The starting design was a minibinder of 77 residues, modelled against a MurR/RpiR family transcriptional regulator from Pseudomonadota.

Target sequence: MKLLFQSTVSQQASLFAQLEDGSQRLSKNQRVLAKYILEHYQGVVFSTVKQLSRDAGVSEATIVRFAKALNFKGYPGLQKEIRRIVRADLKGTERFKLTYALPEPARKGPLSAIIEKEIENISTLQETLDQKAFHQAVAAMRDASEIIVVGTRSTASLARHLWFGLDKIGLKVTRHLAITTETYDQLARLTRGACLVVIGFPRYLRELVELLEFAKEHGIRTLTITDSRFSALRGDISLYAPAESATFVAAHGAPLILINGLLHEVSAMDKTRTLKALNRFEAVAESNGYFHAA

Starting binder sequence: GKSREVVFIAESEDFLFFVLVEISPEGRRKALDWLPIPKSDPNYDREKTIAEVKRSNPDAVVADPEEAVRVLSLIYS

Folding the sequences together gives this model.
């Protein structure tokens, strides 16, 4: 039954096909509703619960329970997430065209729109961050025997940033800004206690999904940093940061702030190790004259 | 009075937009959310899409070109 009702949205954004295949047990009526939503989501995303009940042939209570079973703040929360996923699935050329399809803001200009969207993403991160998952991620990185950080294409910069911070505070960490046979060879020889961190956002790269599957098959603990709980990038621990953009380039402000928060908390869990590592880093900088002296 | 919510269907060269607009009792309009449907989607069908939205949202309004510009301007306001 997976992916049976592919809509006008791509396979990566087929939210309910993935949920139907997941660990959730849906009742008969909830499966009817899921199928209806997959086939008609363009109309559903703004319709009332009463209208959907009529159109799908299920009770309003079924719709409410469905949204709750999927851990949404009611039916409006489900609708909002569907709309976000559709927007996130746009191709790069479509995002470019979208940037210029809307009338220009009368008083602000395009930079202000970009800034406002990034601020909105950061505010949403603050409101929605799963504190339990965040602390689990911090602990997983602190306790790991070694950390592998992976992020490719536009997320390579985020992976590089996380890697540098972890390395600077004295953790054993490597980075892969491209996935190669060496990436798989390293994963295959990892000992117990290693942690793989994968950073990715829509449209999800098949290579990242496959890497996570390989890691799970080999018993490697996985942490993902991605956009939402419906991401194809699923880890043992997953952290979510909004990344909607007002332009054609990726919006990585909120993800970057989340990474800085992780680095801060990991450093705080062993202040002595952190300070020792930072002192070694500074000693190298001083002895080699890294910084300009005016 | 109470605010009401109306879906506007606003067309541009490359997209069909659905904009959820809140209209105050005073007639002020605010975009609450929106959805762009790219015409480049291989499954795109303008008439089917509009019909589906109107069936699920009977009060939906198909904006003429001048109204489409006004409605789309709300997205940044």
């Amino acid at each position: 039954m997976k992916l049976l009702f592919q809509s006008t949205v791509s396979q990566q954004a087929s939210l309910f096909a993935q949920l139907e295949d997941g660990s959730q047990r849906l009742s008969k009526n909830q499966r009817v509703l899921a199928k209806y939503i997959l086939e008609h989501y363009q109309g559903v995303v703004f319709s009332t619960v009463k209208q959907l009940s009529r159109d799908a042939g299920v009770s309003e209570a079924t719709i409410v329970r469905f949204a709750k079973a999927l851990n949404f703040k009611g039916y409006p929360g489900l609708q909002k997430e569907i709309r976000r996923i559709v927007r996130a699935d746009l191709k790069g050329t479509e995002r470019f065209k979208l940037t210029y399809a809307l009338p220009e803001p009368a008083r602000k200009g395009p930079l202000s729109a970009i800034i406002e969207k990034e601020i909105e993403n950061i505010s949403t991160l603050q409101e929605t961050l799963d504190q339990k998952a965040f602390h689990q991620a911090v602990a997983a990185m602190r306790d790991a025997s070694e950390i592998i950080v992976v992020g490719t294409r536009s997320t390579a910069s985020l992976a590089r940033h996380l890697w540098f911070g972890l390395d600077k505070i004295g953790l054993k960490v490597t980075r892969h800004l491209a996935i190669t046979t060496e990436t798989y060879d390293q994963l295959a020889r990892l000992t117990r206690g290693a942690c793989l961190v994968v950073i990715g956002f829509p449209r999800y790269l098949r290579e990242l999904v496959e890497l996570l599957e390989f890691a799970k098959e080999h018993g490697i603990r996985t942490l993902t940093i991605t956009d939402s709980r419906f991401s194809a990038l699923r880890g043992d621990i997953s952290l979510y940061a909004p990344a909607e953009s007002a332009t054609f380039v990726a919006a990585h402000g909120a993800p970057l702030i989340l990474i800085n928060g992780l680095l801060h908390e990991v450093s705080a869990m062993d202040k002595t190790r952190t300070l020792k590592a930072l002192n070694r880093f500074e000693a190298v900088a001083e002895s080699n004259g890294y910084f300009h002296a005016a | 009075g109470k605010s009401r919510e109306v879906v506007f269907i606003a067309e541009s060269e490359d997209f069909l937009f659905f904009v959820l607009v809140e209209i105050s009792p005073e007639g002020r309009r605010k975009a609450l959310d929106w959805l762009p449907i790219p015409k480049s989607d291989p499954n795109y069908d303008r008439e089917k899409t509009i019909a589906e939205v109107k069936r699920s949202n009977p009060d939906a309004v198909v904006a003429d070109p001048e109204e489409a510009v006004r409605v789309l301007s709300l997205i940044y306001s």

None of these binders was made or tested; all structures and binding effects were computed.

The binder's third strand ran across a largely helical face of the target. From this strand, D33 formed salt bridges with target R83 and R87, while W34 and P36 both lay against target R87 and L98. To one side, binder V7, F18, L20 and L35 gathered around target F46, and the first helix reached target H40 and G43. To the other, binder F15 and F17 covered the target helix from E94 to A101, and binder L72, I75 and Y76 met target L102. Each trial changed the best binder so far, called the parent sequence.

In trial 1, a binder carrying F to Y at position 18, E to M at position 52 and S to A at position 56 was predicted to bind about as well as the parent sequence. Binder Y18 stayed on target F46 and also reached R83, while M52 and A56 found new partners in target L4 and S47. Binder V53 met target F46 as V7 and L20 left it. The contacts seemed rearranged without net gain, and the changes were dropped.

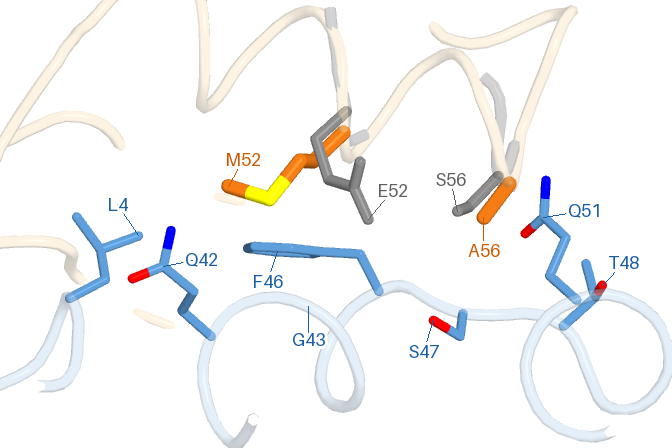
S to A at position 56 and E to M at position 52 near target L4, G43 and S47, with the old binder laid onto the new pose, old side chains gray, new ones orange and target residues blue. These views use one predicted model apiece and draw its polar contacts as dashes; the discussion ignores those that don't recur across predictions.

In trial 2, V to P at position 7 appeared to leave predicted binding unchanged. Valine in the first strand had rested on target F46; proline only grazed it, and binder L35 lost that contact too. Proline usually suits strands poorly, and the contacts did not explain why it was tolerated. Valine stayed.

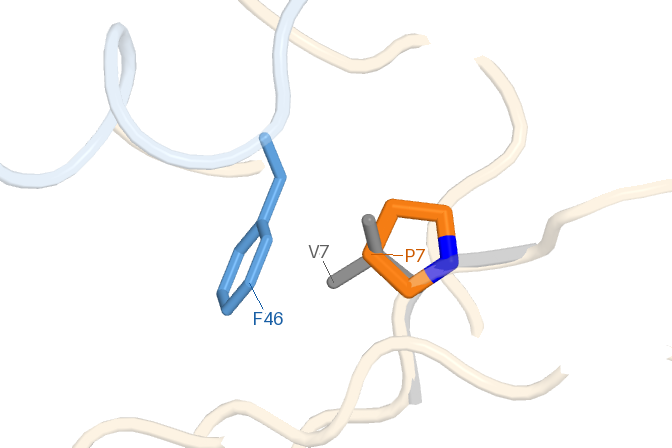
V to P at position 7, beside target F46.

With L to M at position 35, in trial 3, the target was engaged about as well as by the parent sequence, according to the prediction. The flexible methionine kept leucine's contacts with target F46, R83 and V86 and extended to Q42 and V45. Touching more residues brought no evident advantage, so leucine remained.

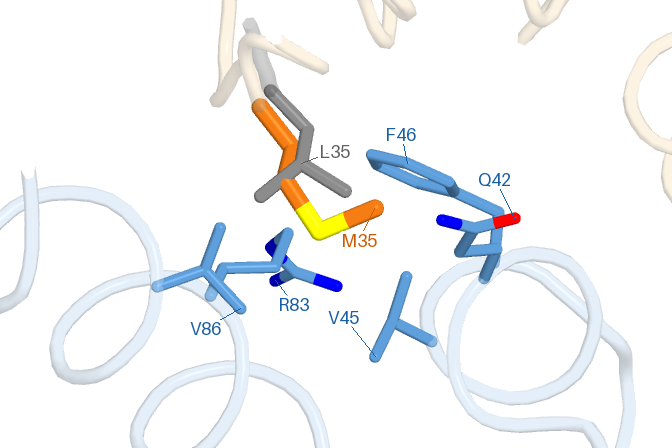
L to M at position 35, among target Q42, V45, F46, R83 and V86.

The binder of trial 4, carrying W to K at position 34 and N to Q at position 57, fell far below the parent sequence in predicted binding and was discarded. Binder W34 had spread over target R87 and L98, and N57 had hydrogen bonded to the target backbone at G43 and S47. The variant could not be placed reliably. Lysine may have been repelled by the arginine, or glutamine may have been too long for those bonds; the trial did not separate the two.

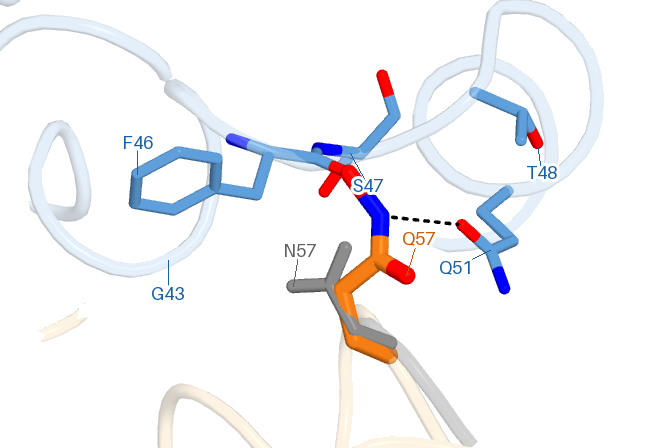
N to Q at position 57, near target G43, F46 and S47.

In trial 5, I to E at position 37 appeared to improve predicted binding. Isoleucine in the third strand had simply leaned on target Q42, whereas glutamate hydrogen bonded to it, and binder L35 and V53 also came against Q42. A carboxylate probably made a better partner for this polar residue than a hydrocarbon did. E37 entered the parent sequence.

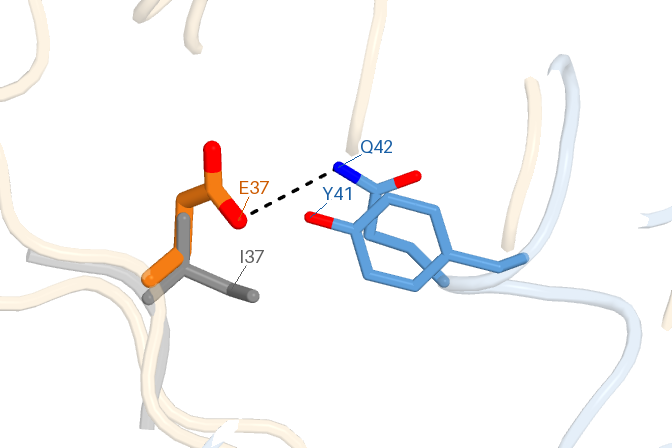
I to E at position 37, beside target Y41 and Q42.

With V to L at position 7 and F to Q at position 18, in trial 6, the target was predicted to be engaged better than by the parent sequence. Both new side chains kept contact with target F46, and Q18 added a hydrogen bond to the backbone of target Q42, something a phenyl ring cannot offer. Further bonds appeared from binder E52 to the backbone of target G43 and from binder S56 to target D55, although binder L35 withdrew from target Y41, Q42 and F46. The larger leucine may have preserved cover over F46 while glutamine supplied polarity. Neither change was tried alone, and both were carried forward.

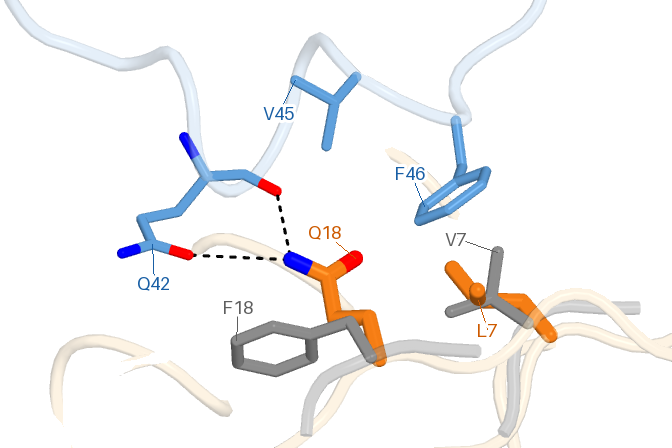
F to Q at position 18 and V to L at position 7, with target Q42, V45 and F46.

In trial 7, a binder with D to V at position 33 and Y to F at position 76 was predicted to underperform the parent sequence by a wide margin. V33 still touched target F46 but gave up the salt bridges to R83 and R87, and binder Q18 lost its hydrogen bond. Near the binder's end, F76 kept target L102 but no longer reached A246. The missing charge was the likelier cause, though the missing hydroxyl may have contributed. Neither change was kept.

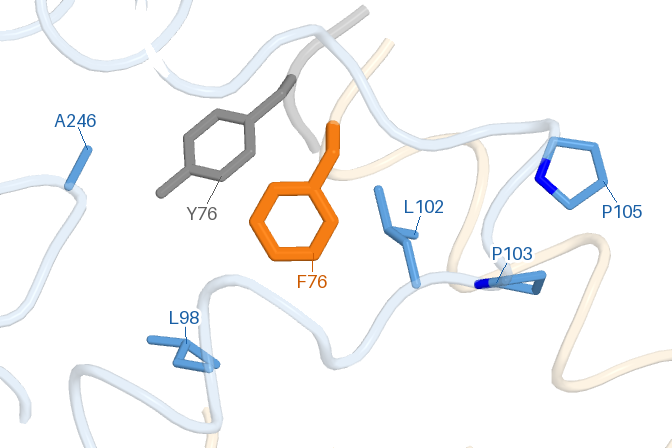
Y to F at position 76, near target L102, P105 and A246.

In trial 8, D to Q at position 14 and D to T at position 33 appeared to impair predicted binding severely, and both were dropped. Binder Q14, in a loop, still lay against target K97, and T33 touched target F46 and hydrogen bonded to R83, but the salt bridges were again gone. A neutral hydrogen bond was probably a poor substitute for charge pairing, though removing the acid beside K97 could also have mattered.

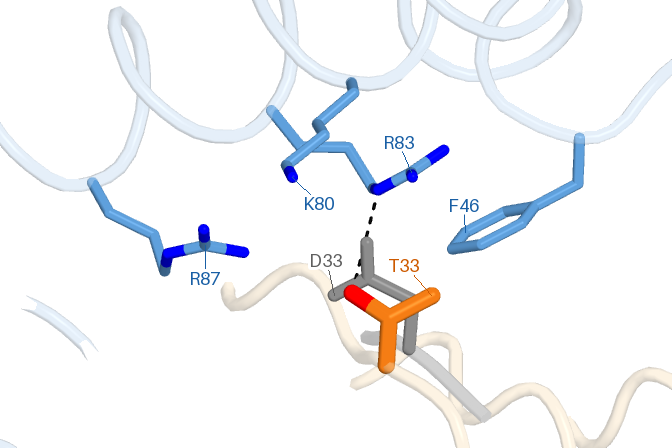
D to T at position 33, with target F46, K80, R83 and R87.

With S to F at position 56, in trial 9, modelled binding was level with that of the parent sequence. Serine in the first helix had touched target G43 and hydrogen bonded to D55. The ring spread over target Y36, H40, G43, V44 and D55, and binder R55 bonded to target Y36. These gains may have been offset by losing the serine's bond and several contacts at target A101, L102 and A246. The parent sequence stood.

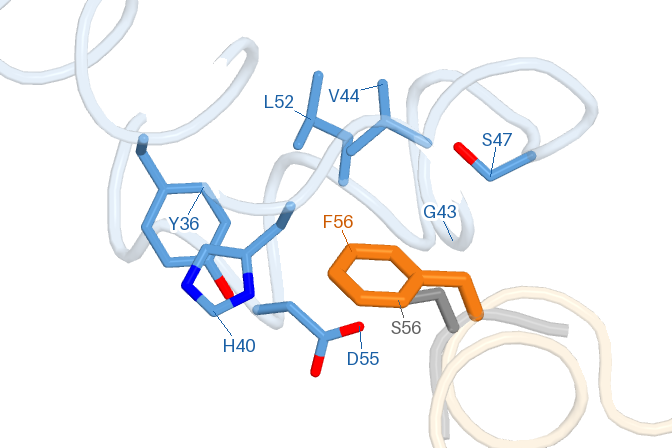
S to F at position 56, among target Y36, H40, G43, V44 and D55.

The binder of trial 10, carrying N to L at position 43, matched the parent sequence in predicted binding. Leucine turned a glancing contact between this binder loop and target Q6 into a fuller one, apparently too peripheral to matter. It was not adopted.

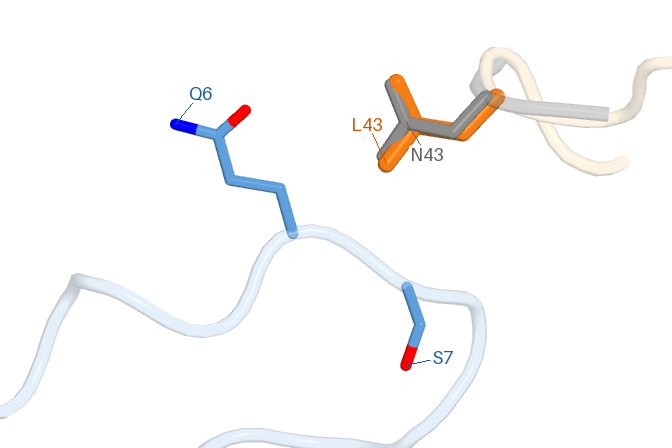
N to L at position 43, near target Q6 and S7.

In trial 11, L to P at position 7, W to Y at position 34 and N to D at position 43 appeared to weaken predicted binding greatly. Binder L7 had rested on target F46, W34 on target R87 and L98, and N43 only lightly on target Q6; the variant had no dependable placement and was set aside. Since proline at 7 and a change at 43 had been tolerated earlier, suspicion fell on the smaller ring at 34, without proof.

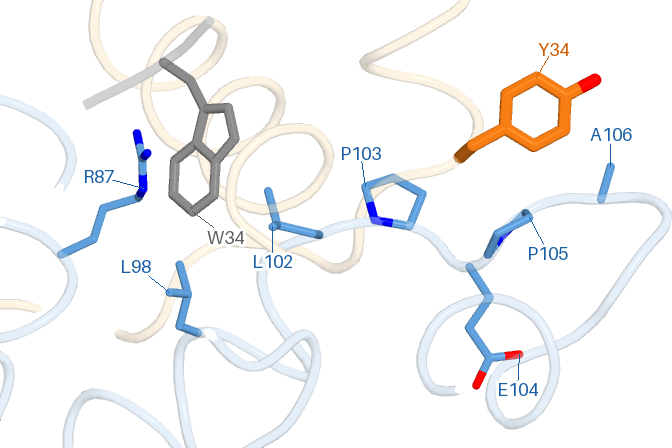
W to Y at position 34 near target R87 and L98, with the variant laid onto the earlier design's pose.

With E to L at position 37, V to Y at position 53 and S to L at position 73, in trial 12, predicted engagement was far worse than for the parent sequence. In these models, position 37 only brushed target Q42 both before and after, while Y53 settled against it. In the second helix, S73 had contacted target P103, but L73 merely skimmed L102. Binder F15 and F17 lost target A101 and L102, respectively. Added bulk may have shifted the binder, but the contacts identified no single cause, and all three changes were dropped.

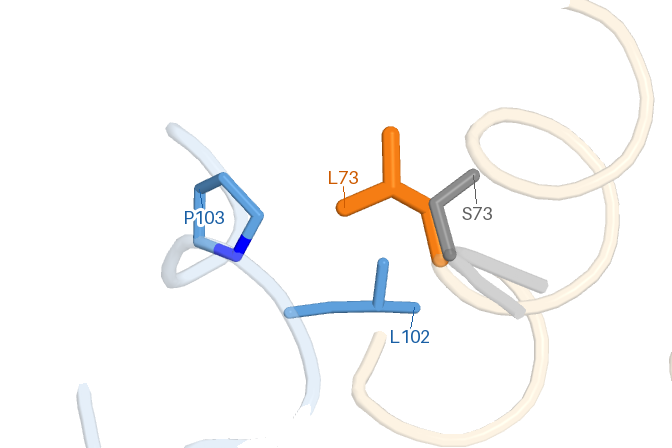
S to L at position 73, beside target L102 and P103.

In trial 13, a binder carrying S to K at position 12, D to N at position 41 and S to F at position 56 was predicted to outperform the parent sequence. Serine in the first strand had hardly reached target A101, whereas K12 hydrogen bonded to its backbone, and binder E13 came against A101 as F17 left it. Position 41 stayed at the fringe of target E94. F56 again covered the patch around target Y36 and H40, and binder E52 moved its hydrogen bond from target G43 to H40. Because F56 alone had been neutral, the gain presumably needed at least one other change, most plausibly the long lysine. All three were carried forward.

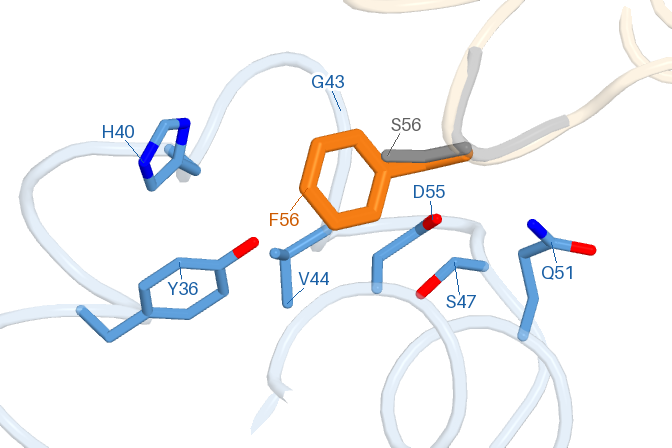
S to F at position 56, with target Y36, H40, G43, V44 and D55.

In trial 14, F to L at position 15, L to K at position 35 and E to A at position 52 appeared to damage predicted binding badly, leaving no trustworthy model of the complex. Binder F15 had spanned target E94, K97, L98 and A101, L35 had sat on target R83 and V86, and E52 had bonded to target H40. A smaller side chain, a positive charge beside an arginine and a lost hydrogen bond could each have contributed. None of the changes was kept.

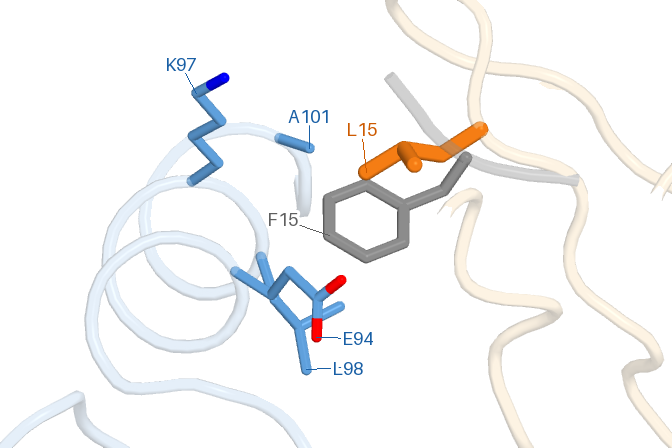
F to L at position 15 near target E94, K97, L98 and A101, with the variant laid onto the earlier design's pose.

With E to L at both positions 13 and 52, in trial 15, the target was expected to be engaged far less well than by the parent sequence. The glutamates had contacted target A101 and H40, respectively, and without them the binder's position was uncertain. Losing two negative charges and the bond to H40 may have been responsible, although methionine at 52 had been tolerated in trial 1, before that bond existed. Both glutamates stayed.

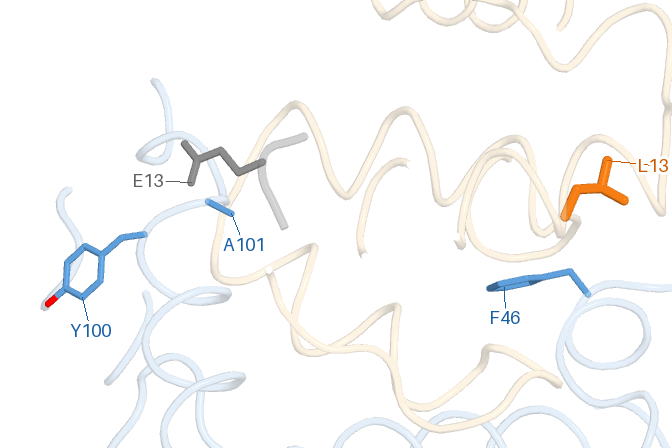
E to L at position 13 near target Y100 and A101, with the variant laid onto the earlier design's pose.

The binder of trial 16, carrying P to S at position 36, fell far short of the parent sequence in predicted binding and was discarded. Proline had fitted against target R87 and L98, and this one change left no credible bound arrangement. Its ring probably provided both a nonpolar surface and a restraint on the third strand's shape, neither of which serine could supply.

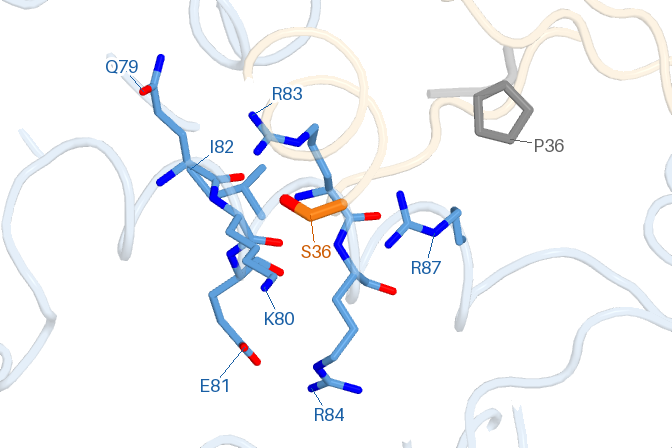
P to S at position 36 near target R83 and R87, with the variant laid onto the earlier design's pose.

In trial 17, P to Q at position 36 and F to H at position 56 appeared to reduce predicted binding sharply, and neither was kept. The variant could not be positioned with confidence. Removing proline from target R87 and L98 might have sufficed, given the previous trial, so the effect of a more polar ring at the patch around target Y36 remained unknown.

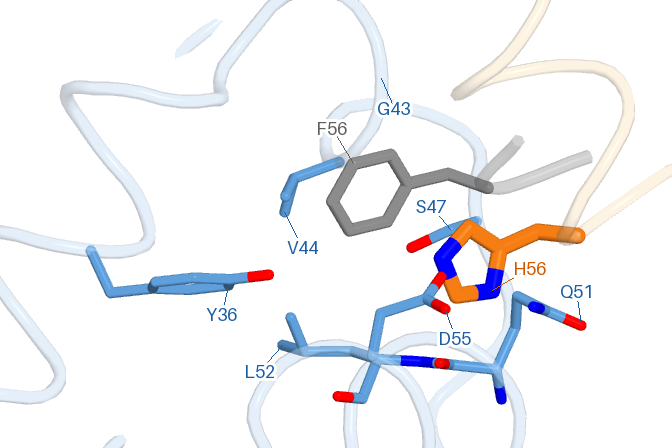
F to H at position 56 near target Y36, G43, V44 and D55, with the variant laid onto the earlier design's pose.

The best design overall came from trial 13 and was predicted to bind far better than the start, with a confidently modelled interface. It differed from the start in carrying L7, K12, Q18, E37, N41 and F56.

Final binder sequence: GKSREVLFIAEKEDFLFQVLVEISPEGRRKALDWLPEPKSNPNYDREKTIAEVKRFNPDAVVADPEEAVRVLSLIYS

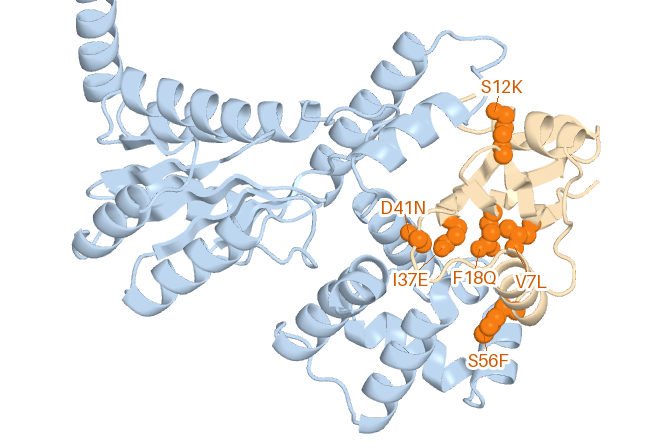
The whole final complex, with the target pale blue, the binder pale orange and the side chains that differ from the start as orange spheres.

The predictions favored a binder whose third strand offered an acid at position 33 to target R83 and R87, with tryptophan at 34 and proline at 36 against target R87 and L98, and a nonpolar residue at 35. Among the losses, only that of P36 was isolated by a single change. Around this core, the best design kept aromatic rings at 15 and 17 on target L98, leucines at 7 and 20 on target F46, and hydrophobic side chains at 72, 75 and 76 on target L102.

Predicted gains came with side chains able to hydrogen bond: glutamate at 37 to target Q42 and, alongside other changes, glutamine at 18 and lysine at 12 to the target backbone at Q42 and A101. Extra nonpolar contact alone, at binder positions 35, 43 or 56, brought no clear benefit. The predictions argued against replacing binder P36 and, less directly, against neutralizing D33, replacing W34, shrinking F15, placing a positive charge at 35, or exchanging the glutamates at 13 and 52 together for leucines.